# Fitting a nanobody to bacterial fructose 1,6-bisphosphatase

A tryptophan on a strand of the target, bacterial fructose 1,6-bisphosphatase, offered its broad ring to a nanobody, with leucines, prolines and acidic residues nearby. None of the binders described here was made or assayed; their structures and binding effects were all computed.

Target sequence: MTRSHLSLPLRRPSVRRATATLAAVALAGSLLAGCASSPAAGAATPTPTPTPTASIAFDSVFTYDGSQTLTSEVADQLEVRLELWADEPKRTLEWTPDNPKSFGFAVNVYDHRVDEKAVLEQKRRVYISAISITSQTSQTSGQVSQPFQFTADPRTLVPTDTLRSDQGLLLNSYQGGLLVPSTTIAQLPADTYGLTLQFAMTVTVEGAAAGGAFTQQTVYQTVPIAIAPAA

Starting nanobody: EVQLVESGGGLVQPGGSLRLSCAASGGTFSKSAMGWFRQAPGKEREFVAAIVPSPGYKAYADSVKGRFTISADNSKNTAYLQMNSLKPEDTAVYYCAKMDSDLRYDWGQGTLVTVSS

A model of the two together, with the target as the first chain:
């Protein structure tokens, strides 16, 4: 009698401002338990399916019904919000190794110390100077690849006469510059059953320190994607 | 070749309303972002609003939230900007933009909106 189980609860860690005196950040991006898919709902009865133990059980962020919002607190009451959506949310179960997997995303900033409609001069300025997505496959062979990459300097995503600086694109006054309406993950290795994306966003946040010093940090968000078996 | 044609600009009193239209031809409409930017005299061009027609994601600049509404009609390949409660600070040339998956912009010619008492 073989049981697959999704046993580890996912915790959504708050991103906290970190002083970089110890830079060894181990991403525990694994979900332990080895419950691989095939035959049954979230609790399963046996079938003759192979039982690979390489996968870690975690839910796909791209759900059947909509978009997902991932948040990071980059300073007290200052939120960087990543919104993601599948181009066709009802069809993410068709995301096989060979089929195109298309999604969009947006990055926004919310300063919760003031009214949302407050003028820009009342908000802490947040610049974004880089956004990247790296990927890591989960494959039954045990091989790992990085089949998808996205990298952009947000200043290049907007017209030349928009607000920007050497620190990046000012997010508080410009939301469309971080809007990526659709990007596509193409073919994956045929034995892929999961794909983990890592978003990395380099932001510089206006502080209340003497002289108005800015603090730079990289915000990470992990986006697990279940990959359906090839037909 | 993508072409964008704006219409609906004009002169309006403070507190009034205008509706801008942007008809797109060429390219793929439903998977692109359609948006509006504006440039006031002596200022840099700034973002106003955007829509991704499928699945309908919308974004607004903070200065226009609650007053402006972006929408799209996919059957007509047209985006709309409904502008209510207009203020003199909204005076600008309004540009329609279309951003594809390569993050390249196509631009309309611009339409002038003047809010003056």
């Amino acid at each position: 009698m073989t049981r697959s189980h999704l046993s580890l609860p996912l915790r959504r860690p708050s991103v906290r401002r970190a002083t970089a005196t110890l830079a060894a950040v181990a991403l525990a991006g694994s979900l332990l338990a080895g419950c691989a898919s095939s035959p049954a709902a979230g609790a399963a009865t046996p079938t003759p399916t192979p039982t690979p133990t390489a996968s870690i059980a975690f839910d796909s962020v791209f759900t059947y019904d909509g978009s997902q919002t991932l948040t990071s607190e980059v300073a007290d009451q200052l939120e960087v919000r990543l919104e993601l959506w599948a181009d066709e949310p009802k069809r993410t179960l068709e995301w096989t190794p060979d089929n195109p997997k298309s999604f969009g995303f947006a990055v926004n900033v919310y300063d919760h110390r003031v009214d949302e409609k407050a003028v820009l001069e009342q908000k802490r300025r947040v610049y974004i100077s880089a956004i990247s997505i790296t990927s890591q496959t989960s494959q039954t062979s045990g091989q790992v690849s990085q089949p998808f990459q996205f990298t952009a300097d947000p200043r290049t995503l907007v017209p030349t006469d928009t607000l920007r600086s050497d620190q990046g694109l000012l997010l508080n006054s410009y939301q469309g510059g971080l809007l990526v309406p659709s990007t596509t993950i193409a073919q994956l290795p045929a034995d892929t059953y999961g794909l983990t994306l890592q978003f990395a966003m380099t932001v510089t946040v206006e502080g209340a320190a003497a002289g108005g010093a800015f603090t730079q940090q990289t915000v990470y968000q992990t986006v697990p994607i279940a990959i359906a078996p090839a037909a | 070749e993508v072409q964008l044609v704006e219409s609906g600009g004009g002169l309006v009193q403070p507190g009034g309303s205008l509706r801008l239209s942007c008809a797109a031809s060429g390219g793929t409409f439903s998977k692109s972002a359609m948006g509006w930017f504006r440039q006031a005299p002596g200022k840099e061009r700034e973002f106003v609003a955007a829509i991704v027609p499928s699945p309908g994601y919308k974004a607004y600049a903070d200065s226009v939230k609650g007053r402006f509404t972006i929408s799209a009609d996919n059957s007509k390949n047209t985006a709309y900007l409904q502008m209510n409660s207009l203020k003199p600070e909204d005076t600008a040339v309004y540009y329609c933009a279309k951003m594809d998956s390569d993050l390249r912009y196509d631009w309309g010619q611009g339409t002038l909106v003047t809010v003056s008492s």

Residues were numbered sequentially along each chain, not by an antibody scheme. Initially, the binder's CDR2 loop met target Trp85, while CDR3 lay against target Leu157, Pro159, Val180 and Pro181. Each candidate was built on and compared with the best design so far, called the reference.

## The hydrophobic contacts of CDR3 and CDR2

Serine in place of Leu103 and lysine in place of Tyr105, engineered into CDR3, were predicted to loosen binding greatly. The leucine had rested on target Leu157 and Val180, and the tyrosine on target Pro159. No reliable pose emerged, plausibly because a hydroxyl and a charge suited this nonpolar patch poorly.

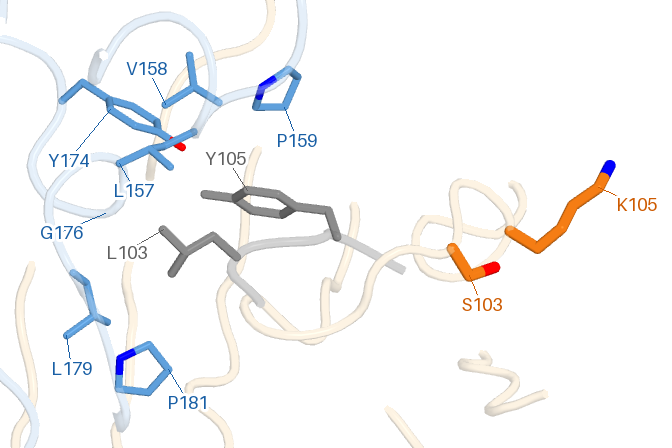
Binder Ser103 and Lys105 are overlaid on the reference pose near target Leu157 and Pro159, with old side chains gray, new ones orange and target residues blue. Only one of the repeated predictions is pictured each time, with dashes for its possible hydrogen bonds; a bond that most other predictions lack is treated as absent in the text.

Carrying threonine in place of Pro53 and asparagine in place of Pro55, the binder formed a weaker predicted interaction than the reference. In CDR2, Pro53 had lacked a steady partner, while Pro55 had touched target Trp85. The new pose was uncertain; losing both prolines may have changed the loop's shape.

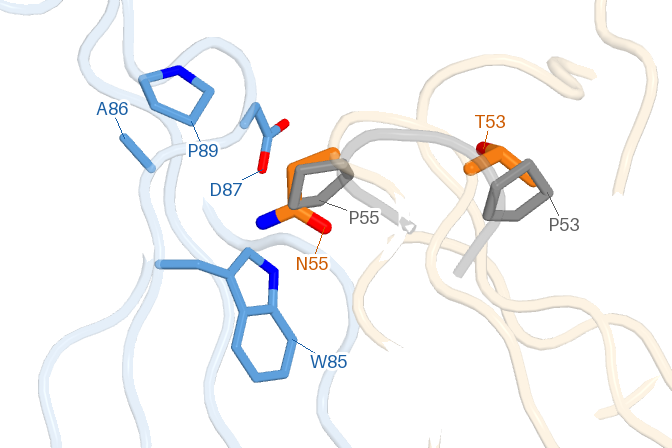
Binder Thr53 and Asn55 appear with target Trp85, Asp87 and Pro89.

The candidate with leucine in place of Tyr57 and tyrosine in place of Leu103 was predicted to grip far less tightly. Binder Tyr57 had covered target Trp85, Ala106 and Leu179 and hydrogen-bonded to Asn108. Leucine offered neither ring nor hydroxyl, but without a dependable pose, and with CDR3 also changed, the cause remained open.

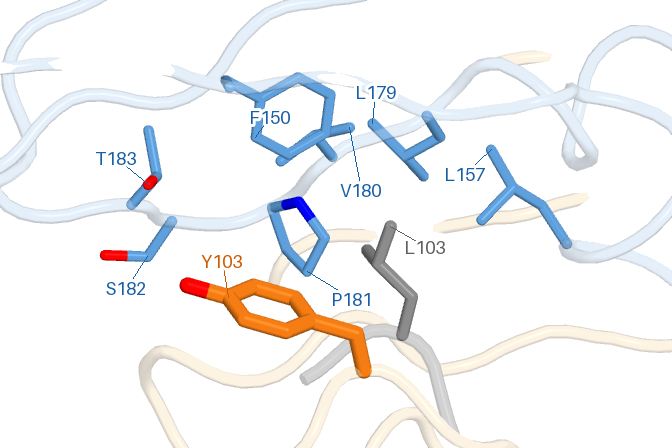
Binder Tyr103 is overlaid on the reference pose near target Leu157 and Val180.

Isoleucine in place of Val52 and phenylalanine in place of Tyr57 made a much worse predicted binder. Binder Val52 had sat against target Leu179 and Pro181. Extra bulk there, or loss of the tyrosine's hydrogen bond, might explain why this candidate found no convincing placement.

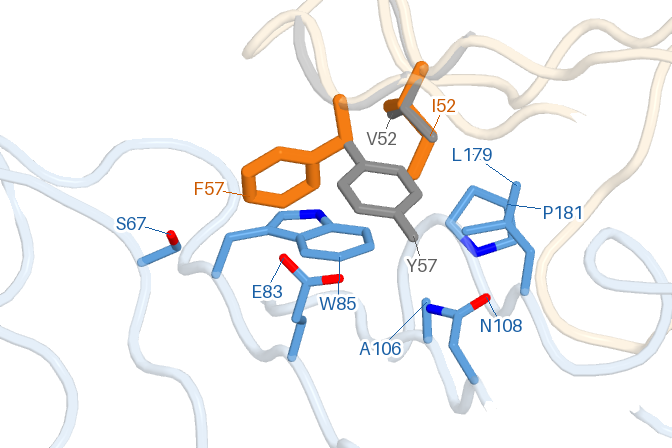
Binder Ile52 and Phe57 are overlaid on the reference pose near target Trp85, Asn108 and Leu179.

Introduced into CDR3, leucine in place of Met99 and threonine in place of Ser101 tightened predicted binding. Where the methionine had touched target Pro181, leucine also reached Leu179, suggesting a better hydrophobic fit. Threonine, like serine, only grazed target Ser182. The pose shifted, and binder Tyr57 lost its bond to target Asn108. Both mutations entered the reference.

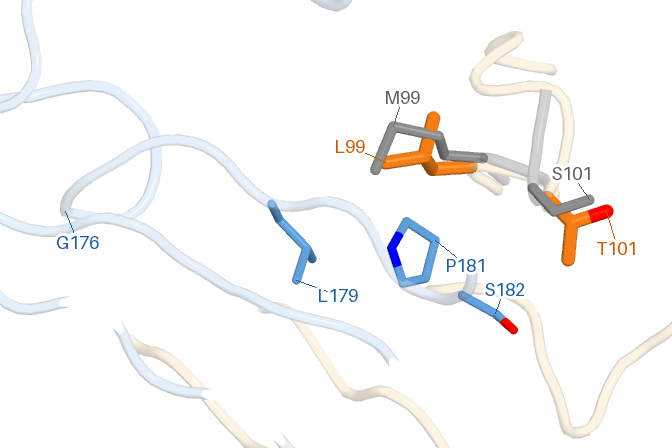
Binder Leu99 and Thr101 appear with target Leu179, Pro181 and Ser182.

## The binder's tyrosines at 57 and 105

With isoleucine in place of Tyr57 and phenylalanine in place of Tyr105, the modelled interaction was far weaker than the reference's. Binder Tyr57 had by now been hydrogen-bonding to target Glu83, while binder Tyr105 lay on target Val158 and Pro159 and bonded to Tyr174. Neither new side chain could supply such bonds, and no clear pose emerged.

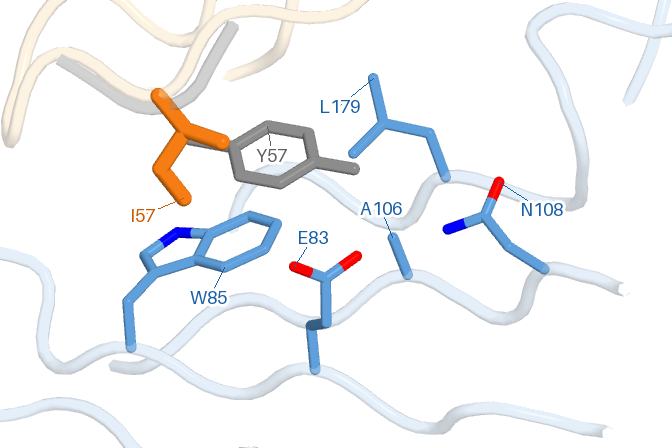
Binder Ile57 is overlaid on the reference pose near target Glu83 and Trp85.

The form with alanine in place of Tyr57 and phenylalanine in place of Tyr105 was expected to hold the target much less tightly. It could not be placed reliably. The same hydroxyls were gone, and alanine was probably too small to cover target Trp85, Ala106 and Leu179.

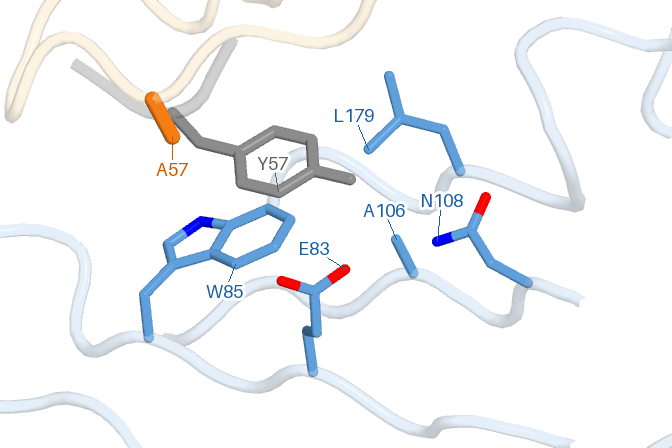
Binder Ala57 is overlaid on the reference pose near target Trp85, Ala106 and Leu179.

## Around target Trp85 and Asp87

Phenylalanine in place of Ser32 and serine in place of Pro55 gave a better predicted binder. Binder Ser55 kept proline's contacts with target Trp85 and Pro89 and added a backbone-to-backbone hydrogen bond with Asp87, perhaps because serine has the amide hydrogen that proline lacks. In CDR1, position 32 still only brushed target Pro181.

As the pose shifted, binder Lys31 gained contacts with target Asp87 and Ser182 and a hydrogen bond to Ser102, while binder Phe47 and Leu103 lost their packing against target Tyr174 and Phe150, respectively. Both mutations were carried forward, their separate contributions unknown.

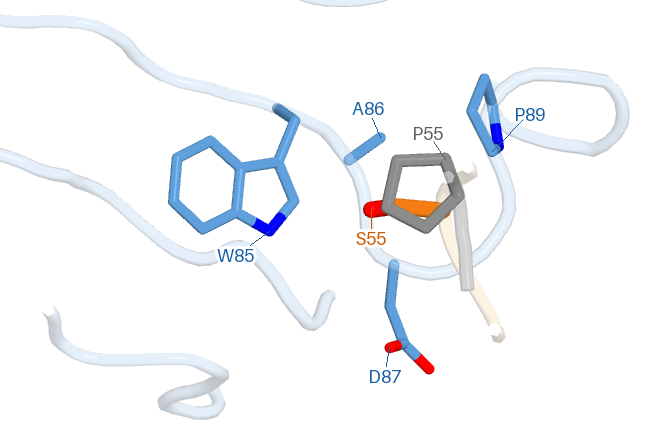
Binder Ser55 appears with target Trp85, Asp87 and Pro89.

Built into this reference, tryptophan in place of Tyr57 and tyrosine in place of Leu103 strengthened computed binding. Binder Trp57 kept the hydrogen bond to target Glu83 and the packing against Trp85 and Ala106, and also reached Leu179. Binder Tyr103 stayed on target Leu157 and Val180 but gave up Pro181, and binder Lys31 left target Asp87.

Both mutations were kept. Tyr103 had earlier fared badly alongside Leu57, which suggested that a hydrogen-bonding ring at 57 mattered, although the reference had also changed in between.

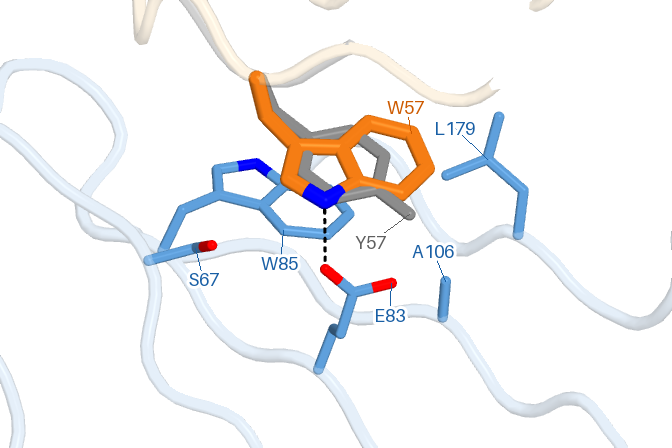
Binder Trp57 appears with target Glu83, Trp85, Ala106 and Leu179.

Bearing phenylalanine in place of Ser55 and tyrosine in place of Leu99, the binder had a far weaker predicted interaction. The serine had fitted against target Trp85, Asp87 and Pro89, and the leucine against target Leu179 and Pro181. Large rings may have crowded either spot, but the pose was too uncertain to tell.

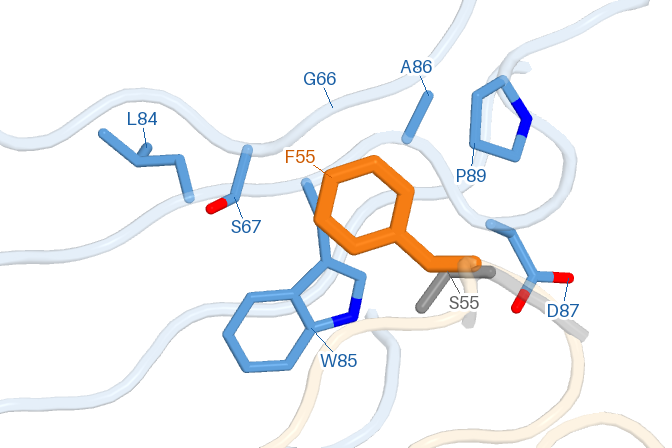
Binder Phe55 is overlaid on the reference pose near target Trp85, Asp87 and Pro89.

The candidate with proline in place of Ser55 and tyrosine in place of Trp57 had a much looser modelled grip. Binder Tyr57 still bonded to target Glu83, but the backbone bond to target Asp87 vanished, and binder Leu99 left target Leu179. Despite some new contacts elsewhere, restoring these starting residues was costly, which supported Ser55 and Trp57 as a pair.

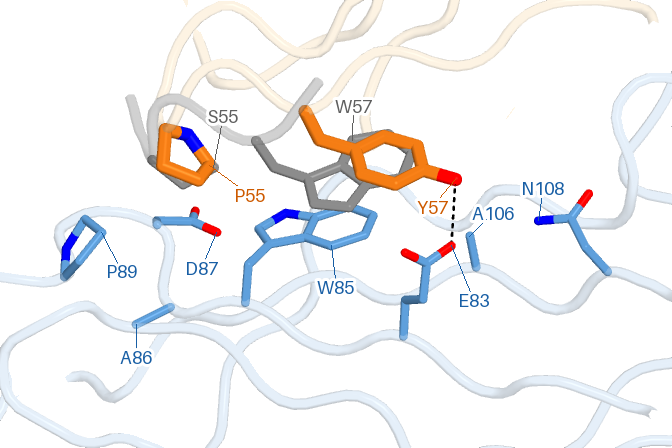
Binder Pro55 and Tyr57 appear with target Glu83, Trp85 and Asp87.

## Around target Leu157 and Pro159

Glycine in place of Ser54 and threonine in place of Tyr103 yielded a far worse predicted binder. Binder Ser54 had hydrogen-bonded to both the backbone and side chain of target Asp87. Glycine lacked its hydroxyl, and threonine probably covered less of target Leu157 and Val180 than tyrosine had. No trustworthy pose was found.

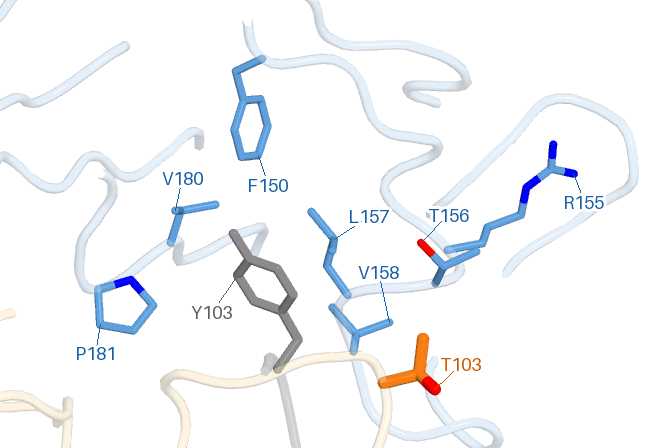
Binder Thr103 is overlaid on the reference pose near target Leu157 and Val180.

Engineered into the reference, leucine in place of Tyr103 and tryptophan in place of Tyr105 sharply loosened predicted binding. The pose was unresolved. Because Leu103 had served in earlier references, suspicion fell more on the tryptophan, which may have been too large for tyrosine's place on target Val158 and Pro159.

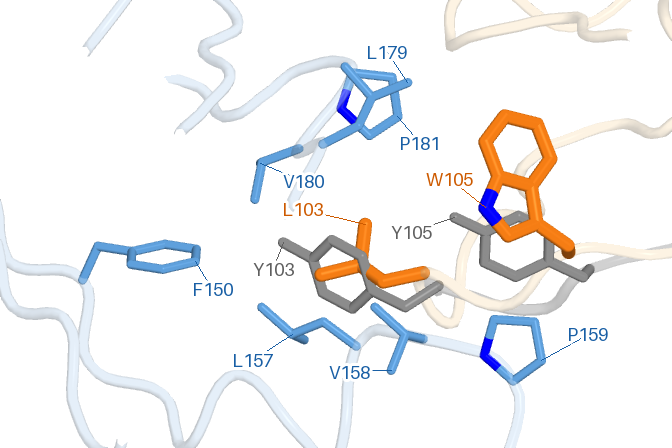
Binder Leu103 and Trp105 are overlaid on the reference pose near target Leu157, Val158 and Pro159.

With tyrosine in place of Ser55 and tryptophan in place of Tyr103, the computed interaction was much weaker than the reference's. Binder Trp103 added target Phe150 to its contacts, and binder Tyr55 hydrogen-bonded to target Ser67. However, the pose shifted, and binder positions 54 and 55 lost their bonds to the backbone of target Asp87, as did binder Phe47 with target Tyr174. Those losses apparently outweighed the gains.

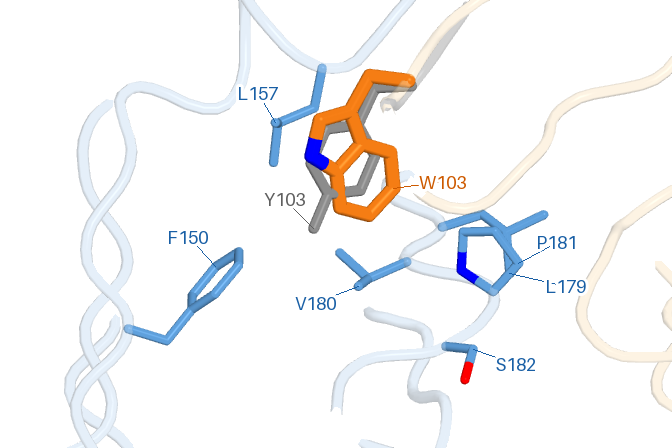
Binder Trp103 appears with target Phe150, Leu157 and Val180.

The form with tyrosine in place of Leu99 and valine in place of Tyr105 was predicted to grip far less tightly. Binder Tyr99 kept leucine's partners, and binder Ala33 gained target Pro181, while the valine touched target Pro159 but no longer Val158. These modest changes did not fully explain so large a drop.

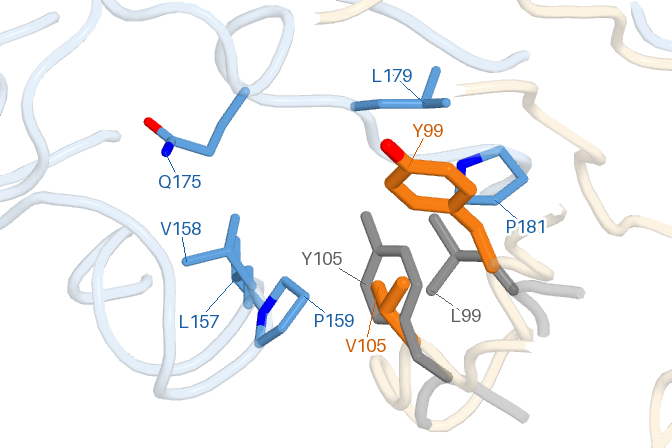
Binder Tyr99 and Val105 appear with target Val158, Pro159, Leu179 and Pro181.

## The whole interface

The best design carried Phe32, Ser55, Trp57, Leu99, Thr101 and Tyr103, and was predicted to bind far better than the starting nanobody.

Final nanobody: EVQLVESGGGLVQPGGSLRLSCAASGGTFSKFAMGWFRQAPGKEREFVAAIVPSSGWKAYADSVKGRFTISADNSKNTAYLQMNSLKPEDTAVYYCAKLDTDYRYDWGQGTLVTVSS

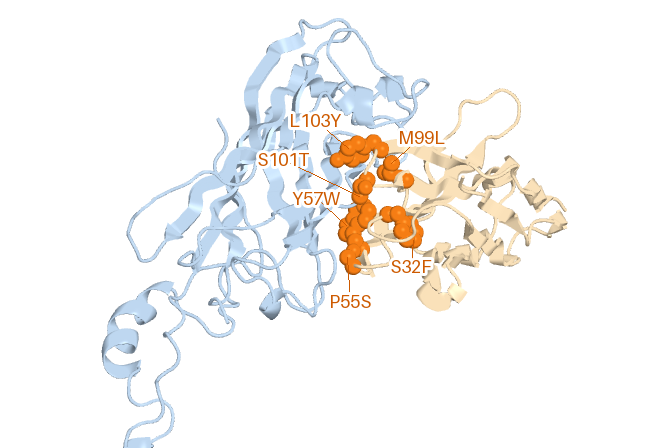
The final complex shows the target in pale blue, the binder in pale orange and the mutated side chains as orange spheres.

In CDR2, the predictions favored a hydrogen-bonding aromatic at 57, tryptophan in the best design, against target Glu83, Trp85, Ala106 and Leu179. They also favored small serines at 54 and 55, bonded to target Asp87. In CDR3, they favored leucine at 99 against target Leu179 and Pro181, tyrosine at 103 over target Leu157 and Val180, and tyrosine at 105 on target Val158 and Pro159.

The predictions argued against aliphatic residues or phenylalanine at binder position 57, bulky rings at 55 or 99, small polar residues at 103, and every replacement tried at 105. Because all mutations came in pairs, these preferences remained inferences, and binder Phe32 and Thr101 may simply have travelled with useful partners.